# An antibody Fv against a bacterial ribosomal subunit interface protein

The target is a bacterial ribosomal subunit interface protein, or possibly one domain of it.

Target sequence: MDIRIQSLKFDADTKLITFIEKKLAKLPKYYDEIRSIEVNLSLLPDFENKKVQFKIFIPGNDLVVERHSSRFEDAVIDCISVLKDLLVKVKEKKREI

The site is largely helical, with an adjoining strand, and mixes charged and nonpolar side chains. The binder is an antibody Fv.

Starting design: VH: DVQLQESGPGLVKPSQSLSLTCTVTGYSITRHGTFNWIRQFPGNKLEWMGYINYVGITIYNPSLKSRISITRDTSKNQFFLQLNSVTTEDTATYYCAIITSYGGYWGQGTLVTVSA VL: DIVLTQSPTIMSVSPGEKVTLTCSASSSVDSYDFYWYQQKPGSSPKVWIYSASNLASGVPARFSGSGSGTSYSLTISSMEAEDAASYFCLQGDDRPYTFGGGTKLELK

All structures and binding outcomes here come from computation, not measurement. Binder residues carry H: (heavy chain) or L: (light chain), while target residues have no prefix. Numbering is sequential along each chain, rather than by an antibody scheme. Each trial is compared with the working design, the best one up to that point.

## Trial 1

Problem: H:Ile59 in CDR-H2 rests against Asp85 and Val88. Is H:p.Ile59Lys predicted to leave binding intact?

Solution: No, it severely impairs predicted binding and is dropped. The complex cannot be modelled reliably, so the new contacts are unknown. A charged side chain may be a poor neighbor for nonpolar Val88.

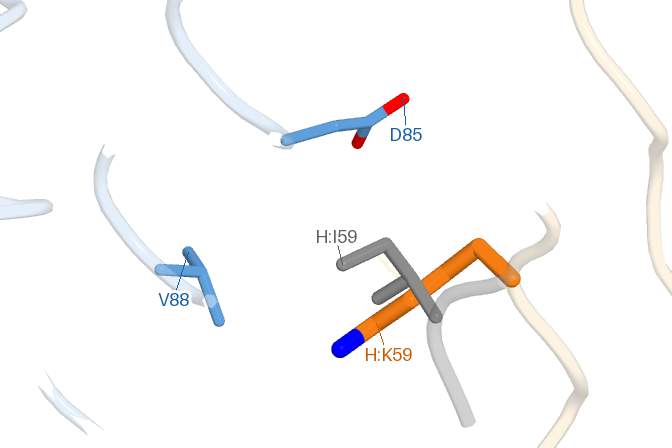
H:p.Ile59Lys near Asp85 and Val88, with the old side chain gray, the new one orange and target residues blue. Only one of the repeated predictions is pictured each time, with dashes for its possible hydrogen bonds; only those that persist from model to model count as bonds in the text.

## Trial 2

Problem: H:Ser101 in CDR-H3 only grazes Ile77. What is the predicted binding outcome of H:p.Ser101Arg?

Solution: An improvement, and it enters the working design. Arginine lies against Asp74 and Ile77 and forms salt bridges with Asp74 and Asp78. Elsewhere, L:Asp93 gains a salt bridge to Lys84, while H:His32 loses its hydrogen bond to Asp78. A long, positive side chain probably suits this acidic patch, which serine cannot reach.

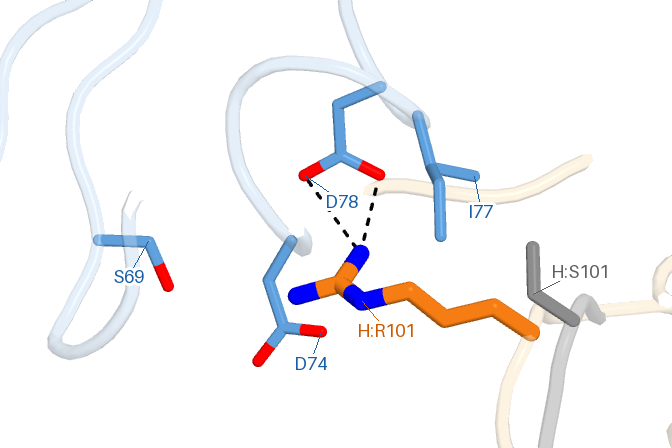
H:p.Ser101Arg with Asp74, Ile77 and Asp78.

## Trial 3

Problem: H:Arg101 now pairs with Asp74 and Asp78 and leans on Ile77. Does H:p.Arg101Val improve or worsen predicted binding?

Solution: It worsens it, so arginine stays. Valine keeps the Ile77 contact and H:His32 settles against Asp78, but the salt bridges from position 101 vanish. This suggests that charge pairing supplies much of arginine's advantage.

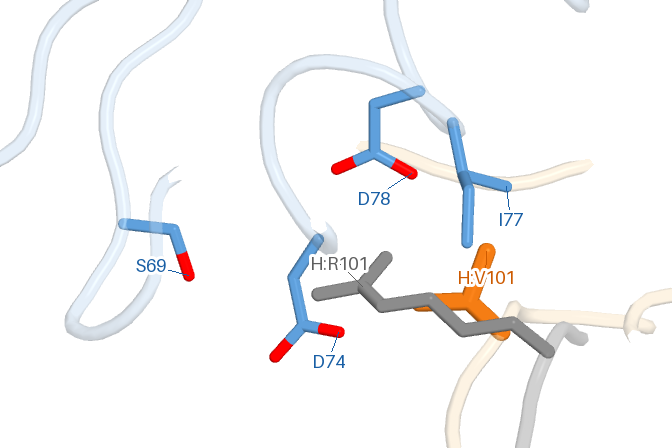
H:p.Arg101Val with Asp74, Ile77 and Asp78.

## Trial 4

Problem: H:Tyr102 in CDR-H3 hydrogen-bonds to Asp74. Would H:p.Tyr102Ile be expected to help or hurt the interaction?

Solution: Hurt, and badly, so it is discarded. Isoleucine makes no lasting target contact, and the L:Asp93 salt bridge to Lys84 disappears. A side chain that branches next to the backbone may distort this loop, though the contacts do not establish that.

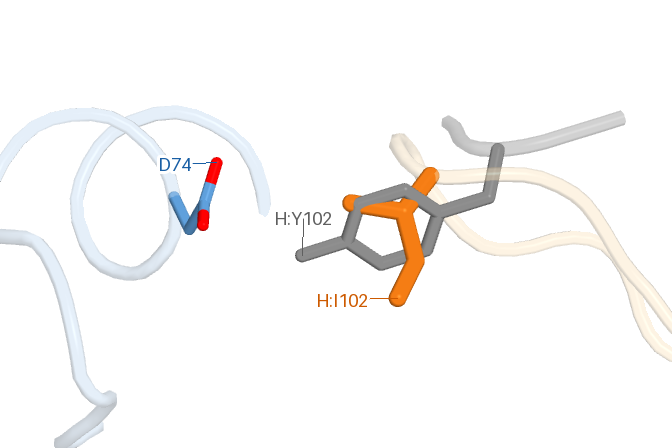
H:p.Tyr102Ile near Asp74.

## Trial 5

Problem: H:Ile59 touches Asp85 and Val88. Say what H:p.Ile59Leu does to the modelled interaction.

Solution: Nothing notable; the interaction holds, and isoleucine is retained. Leucine meets Val88 but not Asp85, while H:His32 gains contact with Asp78. A nonpolar side chain that reaches Val88 appears sufficient.

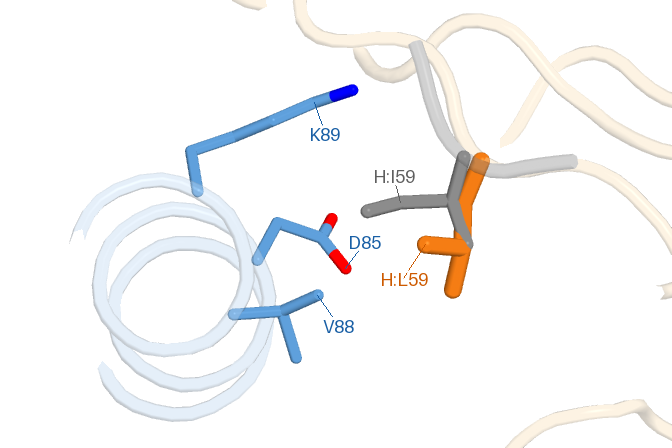
H:p.Ile59Leu with Asp85, Val88 and Lys89.

## Trial 6

Problem: H:Tyr102 offers its hydroxyl to Asp74. Is H:p.Tyr102Thr predicted to let the binder engage more strongly?

Solution: No, less strongly, and it is set aside. Threonine finds no stable partner on the target. H:Arg101 no longer nestles against Asp74, and L:Asp93 loses its salt bridge to Lys84. Threonine branches as isoleucine does, so it may similarly unsettle the loop.

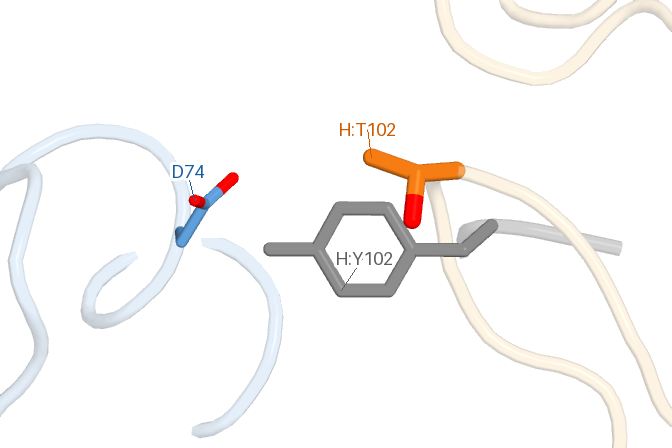
H:p.Tyr102Thr near Asp74.

## Trial 7

Problem: L:Asp93 in CDR-L3 forms salt bridges with Lys26 and Lys84, and its backbone hydrogen-bonds to Tyr30. Does L:p.Asp93Glu leave predicted binding intact?

Solution: No, it impairs it, so aspartate stays. Glutamate keeps the Lys26 and Tyr30 interactions, but a backbone hydrogen bond replaces the Lys84 salt bridge. The longer side chain probably places the same charge less well between the lysines.

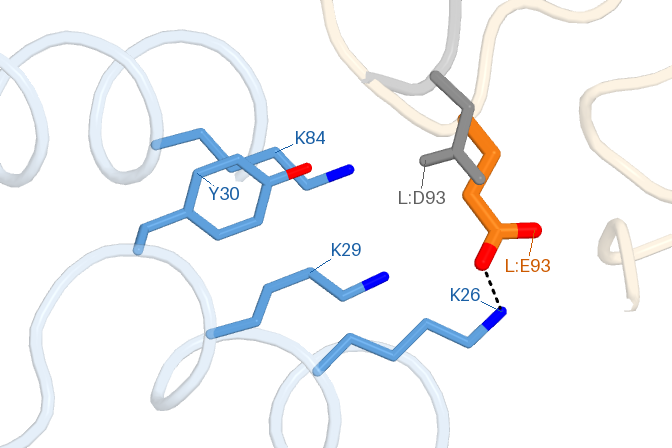
L:p.Asp93Glu with Lys26, Tyr30 and Lys84.

## Trial 8

Problem: H:His32 in CDR-H1 lightly brushes Arg67 and Asp78. What is the computed binding outcome of H:p.His32Lys?

Solution: A reduction, and histidine is kept. Lysine does form a salt bridge with Asp78, so the contacts alone do not explain the result. Extra positive charge may be unwelcome near Arg67, especially with H:Arg101 already pairing with Asp78.

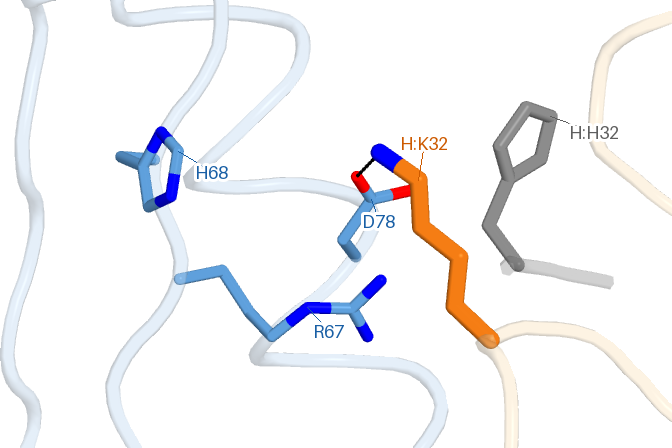
H:p.His32Lys with Arg67 and Asp78.

## Trial 9

Problem: H:Tyr51 in CDR-H2 lies against Asp85 and hydrogen-bonds to it. Can you tell whether H:p.Tyr51Ala improves or worsens predicted binding?

Solution: Neither; it looks neutral and is not adopted. Alanine has no persistent target contact, but L:Arg95 gains a hydrogen bond to the Ser81 backbone and moves against Lys84. Those additions may offset the loss.

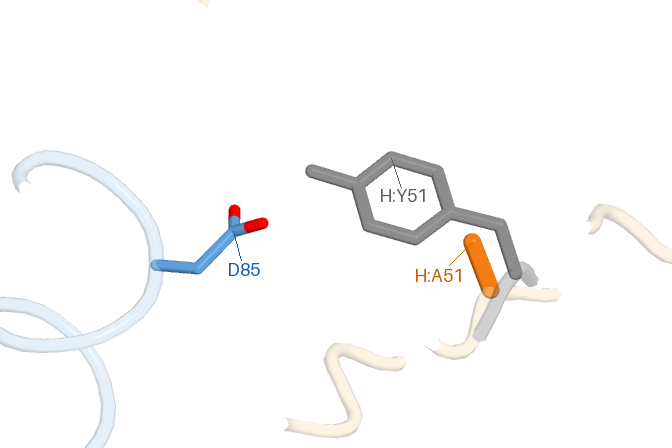
H:p.Tyr51Ala near Asp85.

## Trial 10

Problem: H:Val55 in CDR-H2 sits against Val82. Would H:p.Val55Leu help or hurt the modelled interaction?

Solution: Neither, really, so valine remains. Leucine also meets Val82, and L:Asp30 and L:Tyr32 pick up contact with Lys23. Either nonpolar side chain seems adequate for Val82, with no evident reward for extra bulk.

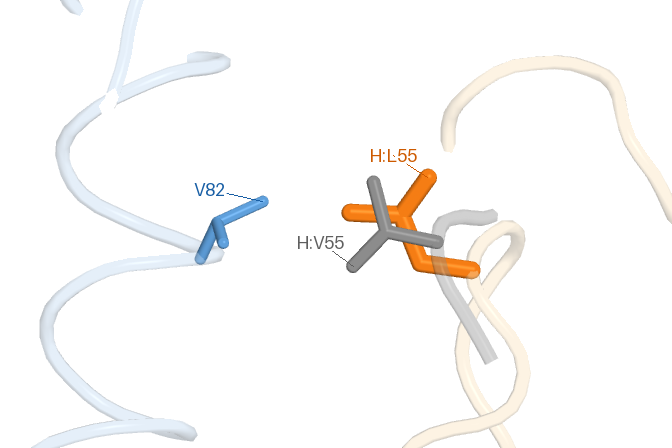
H:p.Val55Leu with Val82.

## Trial 11

Problem: In the working design, L:Tyr32 in CDR-L1 rests on Phe19 and Ile77. Say what L:p.Tyr32Thr is predicted to do to the interaction.

Solution: It tightens the interaction and is carried forward alongside H:Arg101. Threonine trades the ring's contacts for a hydrogen bond to Lys23, and H:His32 comes against Asp78. A small polar residue may fit beside this lysine better than a bulky ring does.

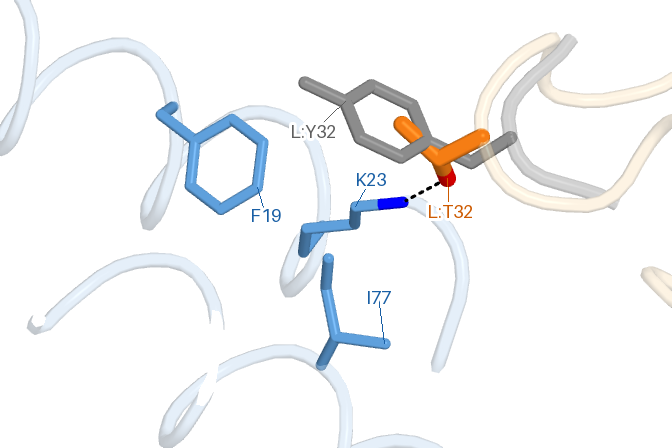
L:p.Tyr32Thr with Phe19, Lys23 and Ile77.

## Trial 12

Problem: H:Ile59 still spans Asp85 and Val88. Will H:p.Ile59Val let the binder engage more strongly in the prediction?

Solution: No, less strongly, and it is rejected. Valine touches Asp85 but falls short of Val88. Since leucine keeps only Val88 and is tolerated, that nonpolar contact is probably the more valuable one.

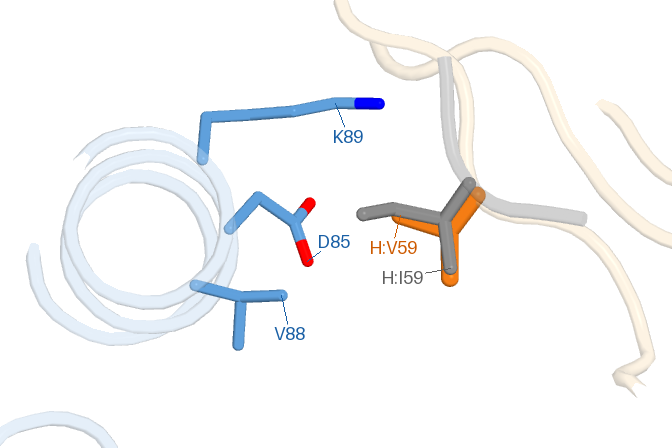
H:p.Ile59Val with Asp85, Val88 and Lys89.

## Trial 13

Problem: H:Ile59 contacts Asp85 and Val88 in a working design that now includes L:Thr32. Does H:p.Ile59Leu leave predicted binding intact here?

Solution: Yes, essentially untouched, and the working design is unchanged. Leucine again keeps Val88 and gives up Asp85, supporting the inference that reaching Val88 matters more than the exact branching.

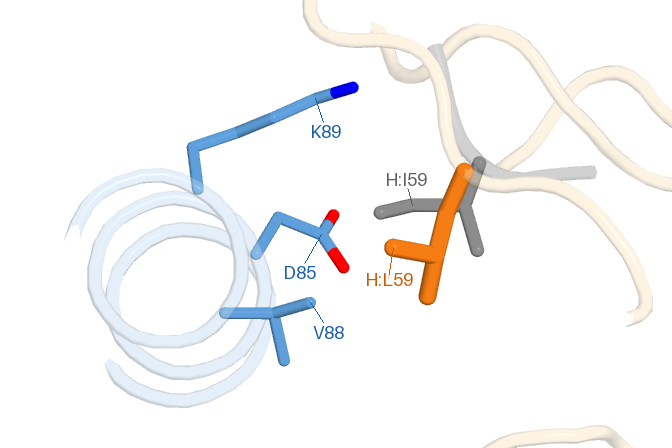
H:p.Ile59Leu with Asp85, Val88 and Lys89.

## Trial 14

Problem: H:Thr58 in CDR-H2 hydrogen-bonds to Lys89 through its backbone. What is the expected binding outcome of H:p.Thr58Gln?

Solution: No meaningful shift, so threonine stays. Glutamine makes the same bond. Because the main chain supplies this contact, the side chain probably matters little.

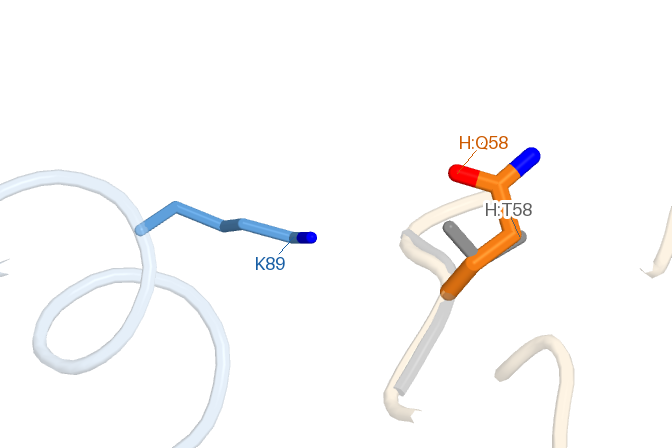
H:p.Thr58Gln with Lys89.

## Trial 15

Problem: H:Ile57 in CDR-H2 nestles among Asp85, Leu86 and Lys89. Does H:p.Ile57Ser improve or worsen computed binding?

Solution: It worsens it greatly and is discarded. Serine only skims Asp85 and Lys89 and loses Leu86. Isoleucine likely covers Leu86 and the carbon portions of the charged neighbors, a surface that small, polar serine leaves exposed.

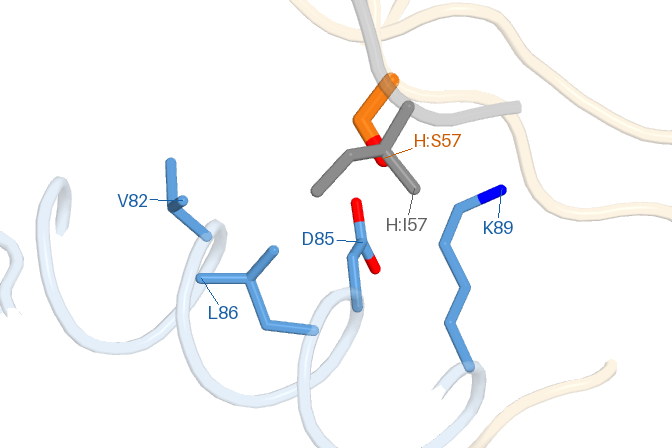
H:p.Ile57Ser with Asp85, Leu86 and Lys89.

## Trial 16

Problem: H:Tyr51 retains its close contact and hydrogen bond with Asp85. Would H:p.Tyr51Val be predicted to help or hurt?

Solution: Hurt, by a wide margin, so tyrosine stays. Valine has no lasting target contact, but neither does the tolerated alanine, so losing Asp85 cannot be the whole explanation. The L:Arg95 contacts gained with alanine do not appear here. Valine's branching may matter, as may the different background, since alanine is tested without L:Thr32.

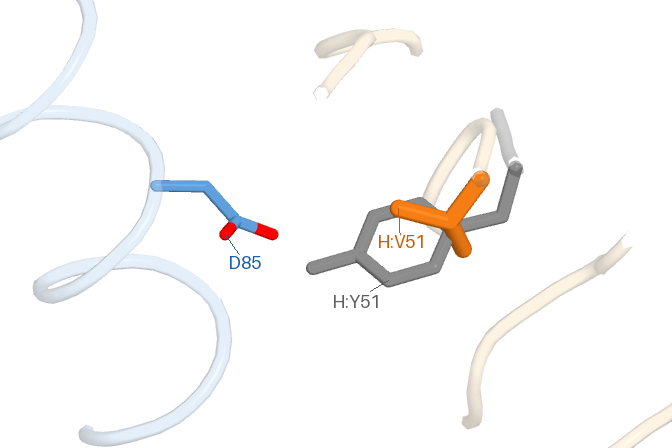
H:p.Tyr51Val near Asp85.

## Trial 17

Problem: H:Tyr102 still hydrogen-bonds to Asp74. Say what H:p.Tyr102Asp does to the predicted interaction.

Solution: It tightens the interaction greatly and joins the working design. Aspartate makes no consistent target contact, although neighboring H:Arg101 now also lies against Asp78. The contacts hardly explain so large a gain. Aspartate may help orient the arginine or favor a loop shape that isoleucine and threonine disfavor, though those are tested without L:Thr32. The tyrosine's hydrogen bond appears dispensable.

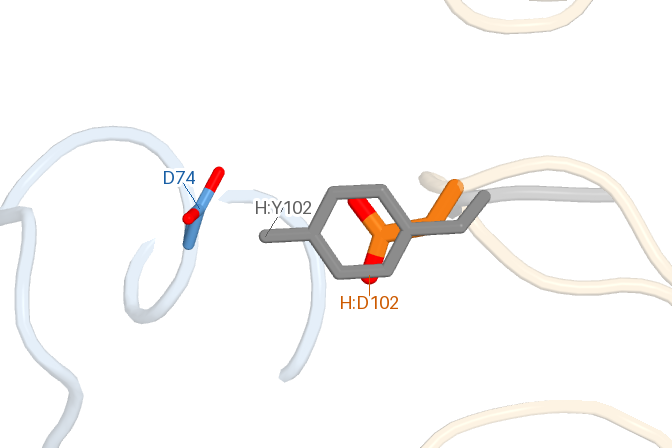
H:p.Tyr102Asp near Asp74.

## Trial 18

Problem: H:Tyr54 in CDR-H2 lies against Arg67, Asp78 and Val82 and hydrogen-bonds to the Asp78 backbone. Is H:p.Tyr54Trp expected to let the binder engage more strongly?

Solution: No, about as strongly, and tyrosine is kept. Tryptophan preserves the Arg67 and Val82 contacts but loses those with Asp78. Its broader ring may compensate, suggesting that aromatic coverage matters more than this hydrogen bond.

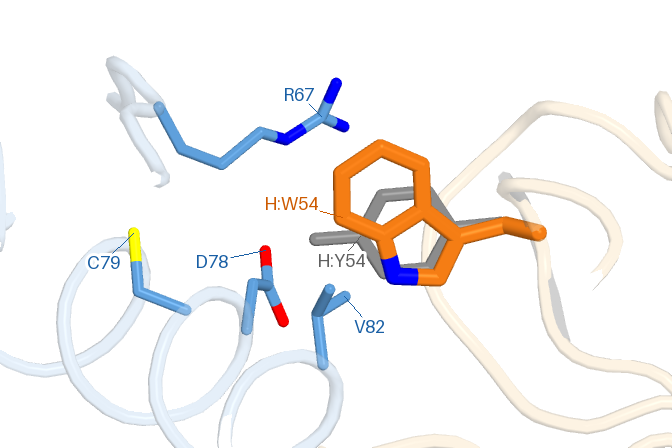
H:p.Tyr54Trp with Arg67, Asp78 and Val82.

## The final design

The best design overall combines H:p.Ser101Arg, L:p.Tyr32Thr and H:p.Tyr102Asp. It is predicted to bind far better than the starting design, and its interface is modelled with confidence.

Final design: VH: DVQLQESGPGLVKPSQSLSLTCTVTGYSITRHGTFNWIRQFPGNKLEWMGYINYVGITIYNPSLKSRISITRDTSKNQFFLQLNSVTTEDTATYYCAIITRDGGYWGQGTLVTVSA VL: DIVLTQSPTIMSVSPGEKVTLTCSASSSVDSTDFYWYQQKPGSSPKVWIYSASNLASGVPARFSGSGSGTSYSLTISSMEAEDAASYFCLQGDDRPYTFGGGTKLELK

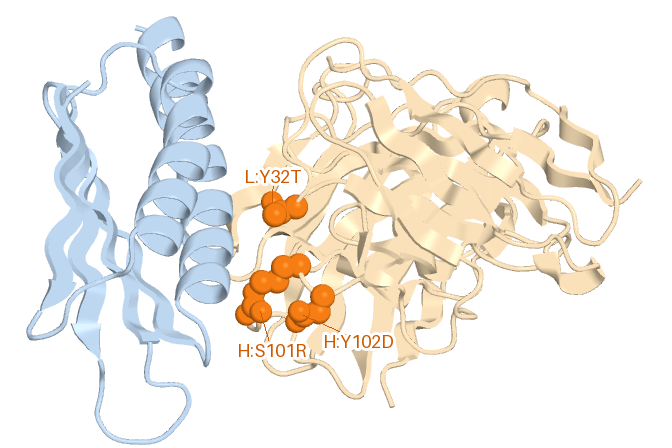
The whole final complex, with the target pale blue, the binder pale orange and side chains that differ from the start as orange spheres.

## What this target wants from a binder

Against Asp74 and Asp78, the predictions favor arginine at H:101, supported by aspartate at H:102, whose benefit seems indirect.

Along Val82 to Lys89, they favor nonpolar coverage from CDR-H2: an aromatic ring at H:54, valine or leucine at H:55, isoleucine at H:57, and isoleucine or leucine at H:59 to reach Val88. H:Thr58 contributes through its backbone. Asp85 is held by H:Tyr51, which can give way to alanine, and by H:Asn53 and L:Arg95, which remain untested.

Facing the target's lysines, they favor short polar or acidic side chains: L:Thr32 at Lys23, and L:Asp93 between Lys26 and Lys84. In the final model, L:Asp30, L:Asp33 and L:Asp94 also pair with Lys23, Lys84 and Lys29, respectively, though no substitution isolates their contributions.

The predictions disfavor lysine at H:32 or H:59, serine at H:57, valine at H:51, H:59 or H:101, isoleucine or threonine at H:102, and glutamate at L:93. A new salt bridge does not guarantee better predicted binding, and a residue with no lasting target contact can still change the result greatly.